Designing a nanobody against a Solirubrobacterales autotransporter

The target is an autotransporter from Solirubrobacterales, possibly a single domain of it: MATSSATATGRDRPVKEHVDLVLVKKSGMTKFEHKGRATGTVAGTVRSRITLTHSVVLKGTVTITTAAGAVRMTVDGRARSLGLRTKFTGKATIAGGTGRYAKATGVGRFTGVVNRDTWHATIDATGTYRY

The starting binder is a nanobody of 119 residues: QVQLVESGGGLVQAGGSLRLSCAASGYTFSTAEHGWYRQAPGKERELVAGIGPSGRITYYADSVKGRFTISRDNAKNTVYLQMNSLKPEDTAVYYCAAHLVELSRPLYWGQGTQVTVSS

This is the structural model for those sequences.
């Protein structure tokens, strides 16, 4: 058992997140930056950088920043449709962190909906993490 | 095997119209999403219009809204793109795509058909 709240780690823990994202920057139809907020297990502000290939295959990075530190993730996903409101699904993997999350690891899956006119998105994710 | 064959491209003057067709085979057409993409020289292939399995849910890129209409005929396994009020900027190779999300490869492509819009 860790002796302080800062060291209460070492076990896989469930994570559940809801993220709302608005577009900040768009370069053509391939590069997107978003900002927003995450609520749930790791709550904070979110920034993301996404590359979208052929409007279907997404890859990128997502950072959640809290008062206690930040979590950086890589994301890989796929659009489930080509319509205006598009469901997308994928995997998120913790790639690093700072402060409380400096040694964080974990994986999760996400489902989101994006509006292809505004590029605003909502995402729900679940998974496990250790920090 | 998945096959998509585009037709209907050609040379047209600005302001004119073309209708592209995409004949599909080798998969369950009626349950698949489809899209028309285009690629101009030196540019990435971009989604122009998308259509859901029933035909009711569509998407259009801002550059073509109000001018292009995507449709499908599930009895003929065919996807269409009606292109009106064509501009020189619409010049590209147009590709039909099938979006088969349950397979490891997300998109299947036709060979493309050239559309050239002269001023």
């Amino acid at each position: 058992m860790a002796t302080s709240s800062a060291t209460a780690t070492g076990r896989d823990r469930p994570v559940k997140e809801h993220v709302d994202l608005v577009l900040v920057k768009k370069s053509g139809m391939t590069k997107f930056e978003h900002k927003g907020r995450a609520t749930g297990t790791v709550a904070g502000t979110v920034r993301s950088r996404i590359t979208l290939t052929h409007s279907v295959v997404l890859k990128g990075t997502v950072t959640i920043t809290t008062a206690a530190g930040a979590v950086r993730m890589t994301v890989d996903g796929r659009a489930r449709s080509l319509g205006l409101r598009t469901k997308f699904t994928g995997k998120a993997t913790i790639a690093g962190g700072t402060g409380r999350y400096a040694k964080a690891t974990g994986v999760g899956r996400f489902t989101g909906v994006v509006n292809r006119d505004t590029w605003h998105a909502t995402i729900d994710a679940t998974g496990t993490y250790r920090y | 095997q998945v096959q998509l064959v585009e037709s209907g491209g050609g040379l047209v003057q600005a302001g004119g119209s073309l209708r592209l067709s995409c004949a599909a085979s080798g998969y369950t057409f009626s349950t698949a999403e489809h899209g028309w993409y285009r690629q101009a020289p030196g540019k990435e292939r971009e989604l122009v219009a998308g259509i859901g399995p029933s035909g009711r849910i569509t998407y259009y890129a801002d550059s073509v809204k109000g001018r292009f209409t995507i449709s499908r005929d599930n009895a003929k396994n065919t996807v269409y793109l009606q292109m009106n009020s064509l501009k020189p900027e619409d010049t590209a190779v147009y590709y039909c795509a099938a979006h088969l999300v349950e397979l490891s490869r997300p998109l299947y492509w036709g060979q493309g058909t050239q559309v050239t819009v002269s001023s």

The site centres on two stretches of the target, H54 to V57 and R78 to L84, each part strand and part loop, with loop residues R116 and D117 nearby. At the start, the binder's CDR3 lies against target V56, V57 and R78 to L82, CDR1 meets S81, and CDR2 reaches G83, L84 and R116. Framework residues also touch the target, notably at H54, S55 and D117.

Numbering is sequential along each chain and follows no antibody scheme. All structures and binding outcomes here are computed, not measured.

Trial 1. Problem: I need a binder at least as good as the starting design. Does P106→D clear that bar? Solution: No, it is predicted to fall far short. In the starting design, P106 of CDR3 rests against target V57, whereas the variant cannot be placed reliably. Aspartate removes the ring that restrains the loop and brings a charge beside a nonpolar side chain, and either could be costly.

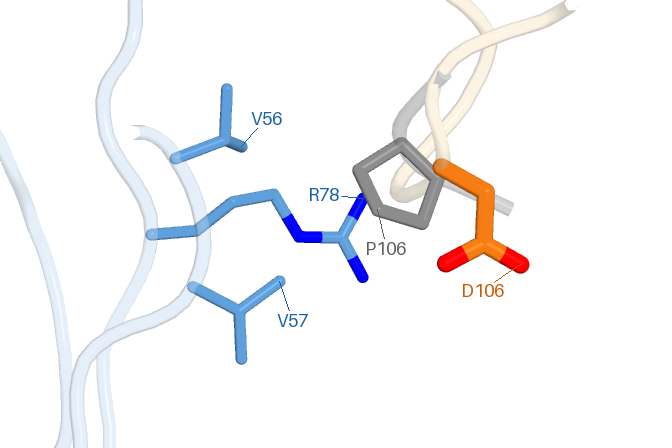
P106→D is overlaid on the earlier design's pose, with the old side chain gray, the new one orange, and target V56, V57 and R78 blue. These views use one predicted model apiece and draw its polar contacts as dashes; the text goes by what most predictions agree on, which may be fewer bonds.

Trial 2. Problem: Does L107→F help or hurt? Solution: It hurts predicted binding badly. L107 in CDR3 contacts target V56, and with phenylalanine no convincing complex emerges. Both side chains are hydrophobic, so the likely trouble is fitting a larger, flat ring into leucine's place.

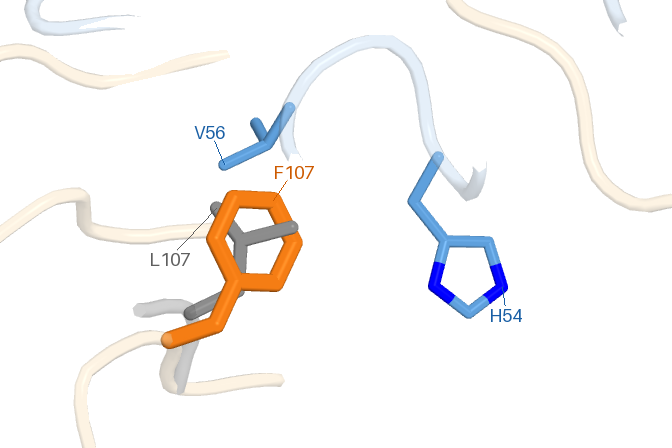
L107→F is laid onto the earlier pose beside target H54 and V56.

Trial 3. Problem: If you try Y59→H + L107→K, what outcome do you anticipate? Solution: A steep decline in predicted binding. In the current lead, Y59 of CDR2 lies against target G83, L84 and R116, while binder L107 meets V56. The variant has no dependable pose. Histidine offers a smaller ring and lysine brings charge to a hydrophobic contact, but their effects cannot be separated.

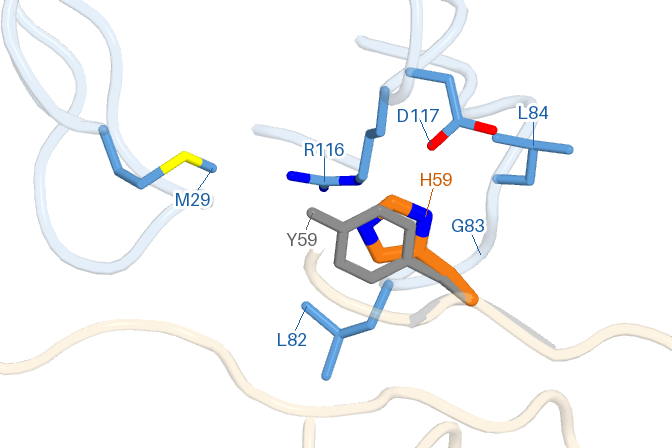
Y59→H is superimposed on the earlier pose near target G83, L84 and R116.

Trial 4. Problem: How does V101→T change the binder's engagement with the target? Solution: It greatly weakens modelled engagement. V101 of CDR3 leans on target R80, and the variant's placement is uncertain. Threonine has almost the same shape, with a hydroxyl replacing a methyl, which suggests that this spot prefers a nonpolar group, perhaps against arginine's hydrocarbon stem.

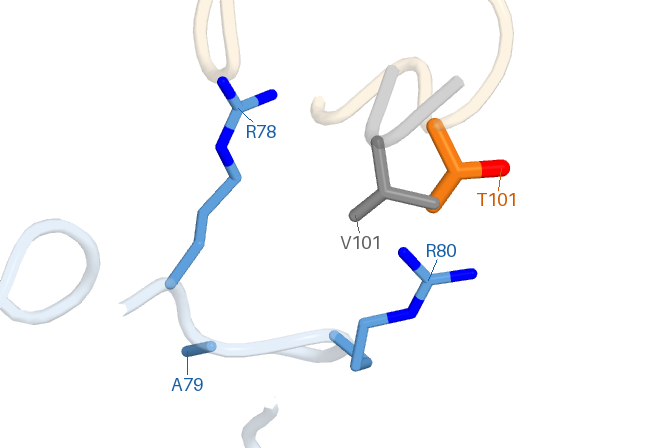
V101→T is shown on the earlier pose with target R78, A79 and R80.

Trial 5. Problem: Give me a call on E33→D: keep, cut, or indifferent? Solution: Keep; predicted binding improves. E33 of CDR1 touches only target S81. D33 retains that contact, adds one with target L82 and hydrogen-bonds to its backbone. Being one methylene shorter seems to position the carboxylate better against this loop. Elsewhere, binder L47 loses contact with L82, and binder S104 loses a backbone hydrogen bond to target R78. This variant becomes the current lead.

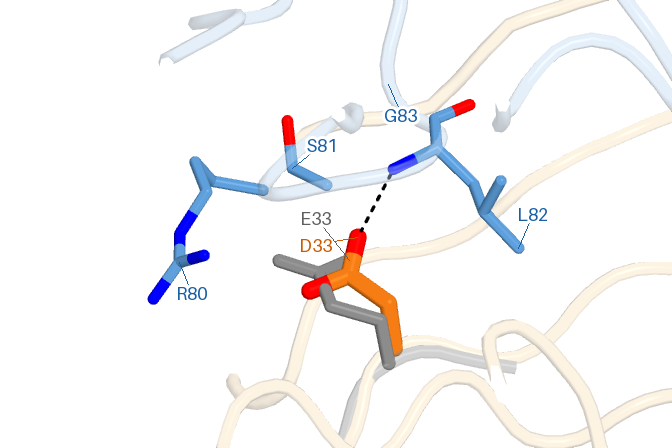
E33→D appears beside target R80, S81, L82 and G83.

Trial 6. Problem: Is the Y59→Q variant at least as good as the current lead? Solution: No, its predicted binding falls well below that bar. Binder Y59 spans target G83, L84 and R116, but glutamine yields no trustworthy arrangement. A flexible amide probably cannot replace the broad aromatic surface that tyrosine offers these loops.

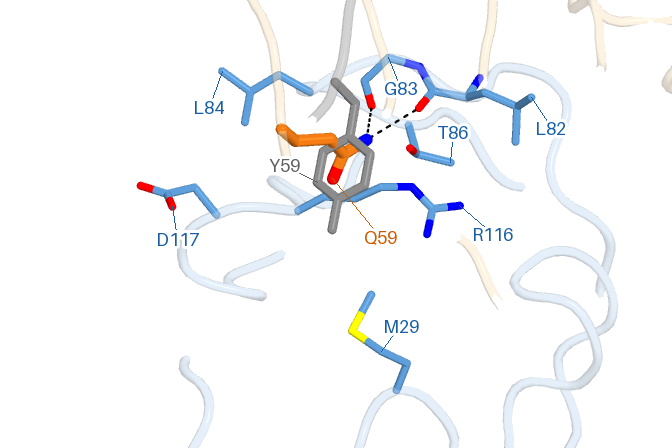
Y59→Q is shown with target residues including G83, L84, R116 and D117.

Trial 7. Problem: Does P106→M help or hurt? Solution: It hurts severely in the prediction. Binder P106 now touches target V57 and makes a backbone hydrogen bond to R78, while the variant finds no reliable pose. Since nonpolar methionine fails as aspartate does, proline's compact shape or its restraint of CDR3 probably matters more than hydrophobicity alone.

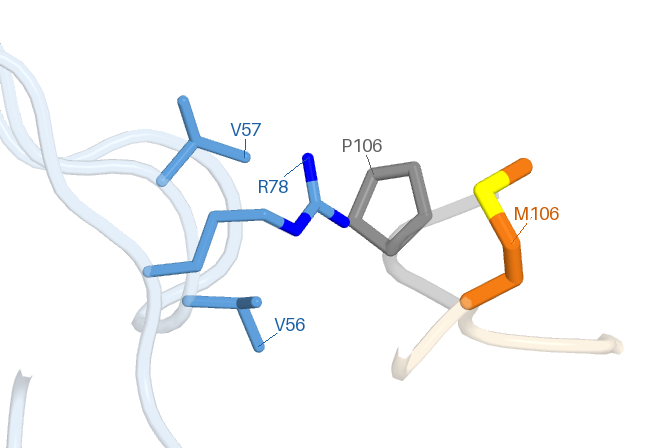
P106→M appears next to target V56, V57 and R78.

Trial 8. Problem: What do you anticipate from G50→Y + V101→W? Solution: A large drop in computed binding. In the current lead, G50 of CDR2 only grazes target L82, and binder V101 sits against R80. The variant cannot be positioned with confidence. Both mutations add considerable bulk and may crowd the interface, though neither is tested alone.

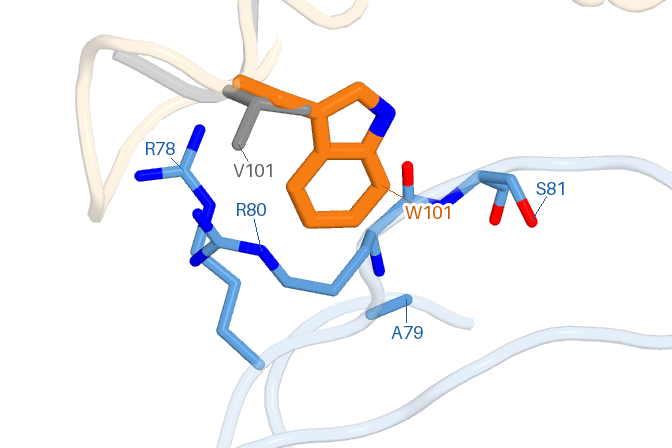
V101→W is overlaid on the earlier pose beside target R78 to S81.

Trial 9. Problem: How does D33→K change engagement with the target? Solution: It sharply weakens predicted engagement. Binder D33 fits against target S81 and L82 and bonds to the L82 backbone, whereas lysine gives no credible complex. Lysine is longer, cannot accept a hydrogen bond with its charged tip, and may be repelled by nearby target R80. Any of these could explain the loss.

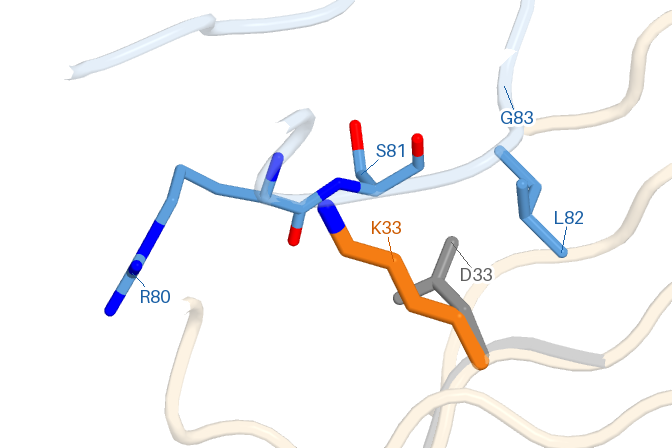
D33→K is laid onto the earlier pose with target R80 to G83.

Trial 10. Problem: What is your call on Y59→F + P106→W: keep, cut, or indifferent? Solution: Cut; predicted binding is far worse. Binder Y59 normally meets target G83, L84 and R116, and P106 meets V57 and R78, but the variant has no well-defined pose. The other proline replacements make tryptophan a plausible culprit, so the value of tyrosine's hydroxyl remains unknown.

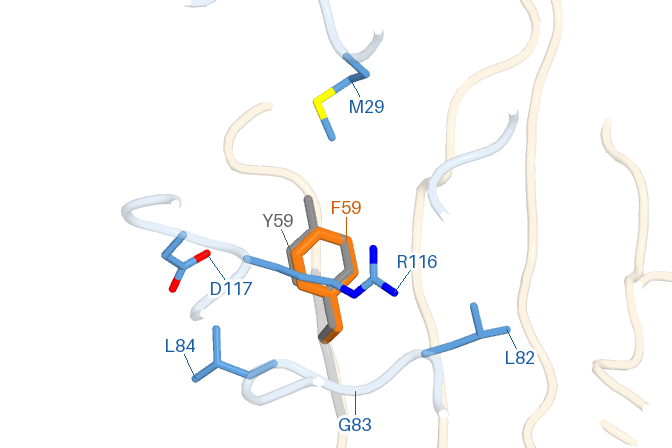
Y59→F is superimposed on the earlier pose near target G83, L84 and R116.

Trial 11. Problem: I need to match the current lead or better it. Does I57→S + T58→N clear that bar? Solution: Yes, and it is predicted to surpass it. Beforehand, I57 of CDR2 only brushes target G83 and L84, while binder T58 forms a backbone-to-backbone hydrogen bond with L84. Afterwards S57 makes that bond, N58 hardly touches L84, and binder Y59 loses its L84 contact.

Because the bond involves only main-chain atoms, the new side chains may act indirectly, letting CDR2 settle differently against the target loop. The contacts alone do not explain the gain, and neither mutation can claim it individually. Both are carried forward with D33.

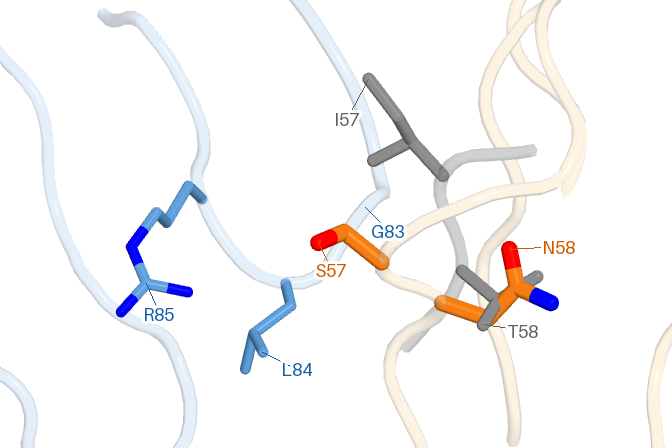
I57→S + T58→N is shown beside target G83, L84 and R85.

Trial 12. Problem: Does H99→L help or hurt? Solution: It helps predicted binding. H99 of CDR3 contacts target V56, R80 and L82 and hydrogen-bonds to the A79 backbone. Leucine gives up the bond, keeps the other contacts and adds S81. Nearby, binder V101 gains a backbone hydrogen bond to target R78 and regains contact with R80, while binder P106 shifts from V57 to V56.

A branched hydrocarbon plausibly suits the patch formed by target V56 and L82 well enough to outweigh the lost polar contact. L99 joins the current lead.

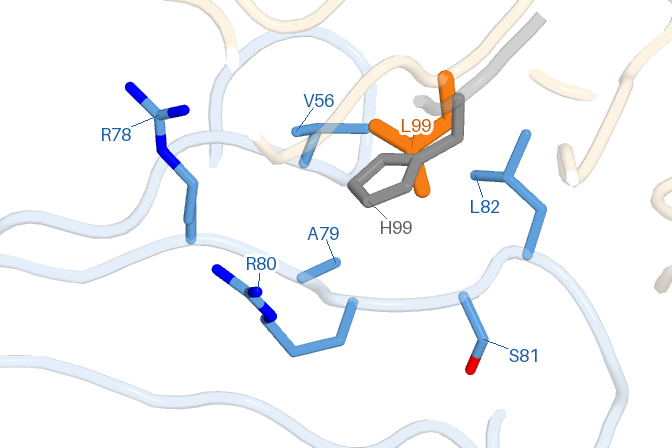
H99→L appears among target V56 and R78 to L82.

Trial 13. Problem: If you try D33→E + S57→I, what do you expect? Solution: A decline in predicted binding. Binder E33 keeps the contact with target S81 and the bond to the L82 backbone, but no longer nestles against L82. Binder I57 touches target L84 without serine's backbone hydrogen bond, and Y59 recovers its L84 contact. The added packing apparently fails to offset the losses, though each reversion's share is unclear.

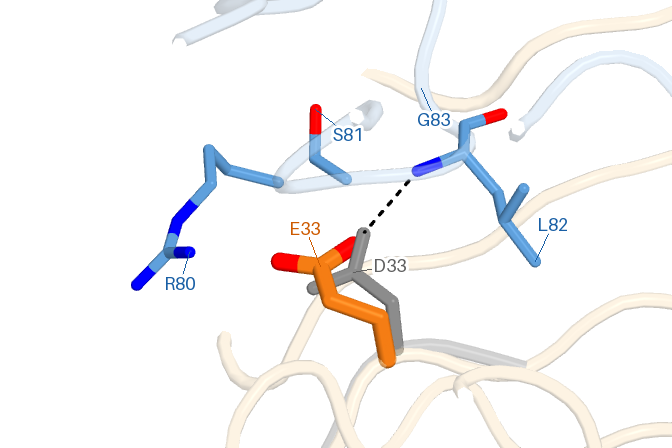
D33→E is shown with target R80, S81, L82 and G83.

Trial 14. Problem: How does D33→E + L99→F alter the binder's engagement? Solution: It weakens modelled engagement. Binder E33 again keeps its hydrogen bond but loses packing against target L82. F99 retains leucine's partners and adds target A79, while binder P106 loses contact with V56. The larger ring may nudge CDR3 aside, but trial 5 suggests that glutamate alone could account for the decline.

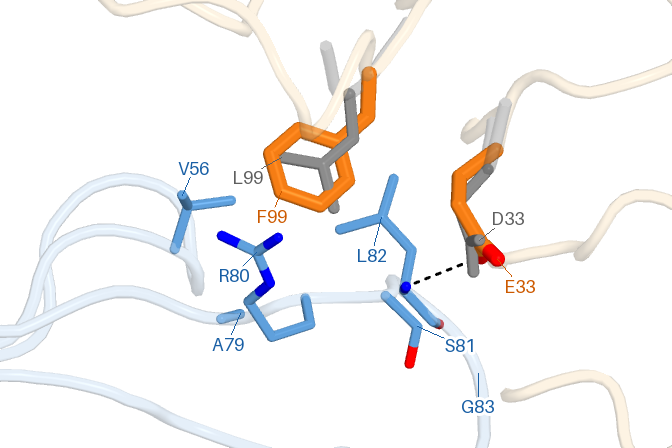
D33→E + L99→F appears beside target V56 and A79 to G83.

Trial 15. Problem: Give me a call on D33→Y + S57→T: keep, cut, or indifferent? Solution: Cut; computed binding worsens greatly. Binder D33 and S57 hydrogen-bond to the target backbone at L82 and L84 respectively, and the variant has no reliable placement. Replacing a small acid with a bulky ring looks the more disruptive change, although threonine's extra methyl may contribute.

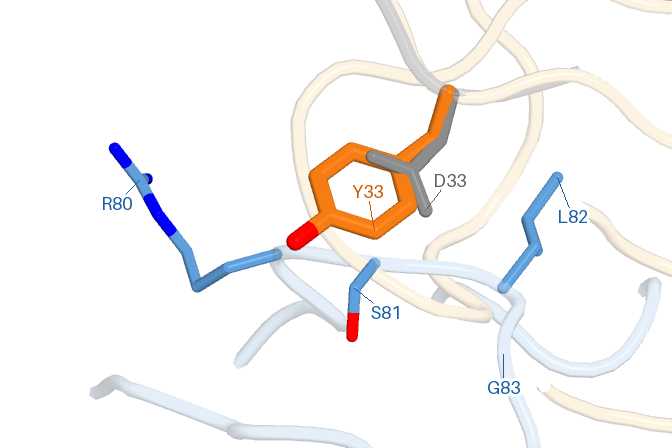
D33→Y is overlaid on the earlier pose near target R80 to G83.

The best design overall comes from trial 12 and carries E33→D + I57→S + T58→N + H99→L. Its interface is modelled with confidence, and it is predicted to bind far better than the start.

Its sequence is: QVQLVESGGGLVQAGGSLRLSCAASGYTFSTADHGWYRQAPGKERELVAGIGPSGRSNYYADSVKGRFTISRDNAKNTVYLQMNSLKPEDTAVYYCAALLVELSRPLYWGQGTQVTVSS

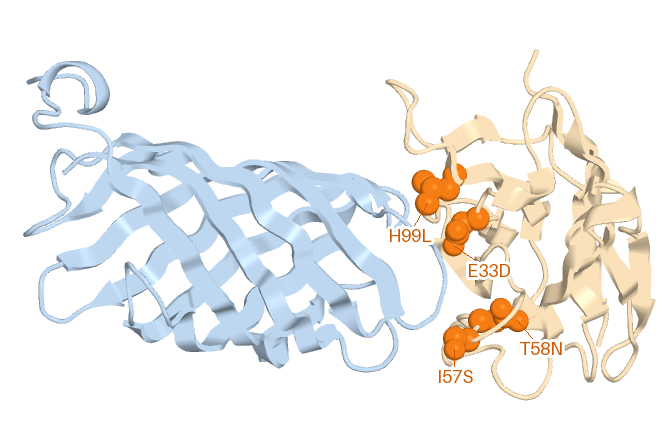
The whole final complex shows the target in pale blue and the binder in pale orange, with side chains that differ from the start as orange spheres.

The predictions favor a binder that follows the target's R78 to L84 stretch with compact side chains and hydrogen bonds involving the backbone. At binder position 33, they prefer aspartate, which both packs against target L82 and bonds to its main chain. At 57 and 58, they favor serine and asparagine as a pair, with the backbone of 57 bonded to target L84.

In CDR3, they favor modest nonpolar residues: L99 against target V56 and R80 to L82, V101 against R80, P106 against V56 and R78, and L107 against H54 and V56. Binder V101, L103 and S104 add backbone hydrogen bonds to target R78. In CDR2, aromatic Y59 is favored against target G83 and R116. The framework supplies Y37 and W109 at target H54, L47 at S55, and a K65 salt bridge to D117, which also lies near the like-charged binder D62; none of these framework positions is tested.

The predictions argue against replacing binder P106, or introducing threonine at 101, phenylalanine at 107, glutamine at 59 or lysine at 33. Large aromatics at 33, 50, 99 and 101 also call for caution, although that evidence comes only from paired mutations.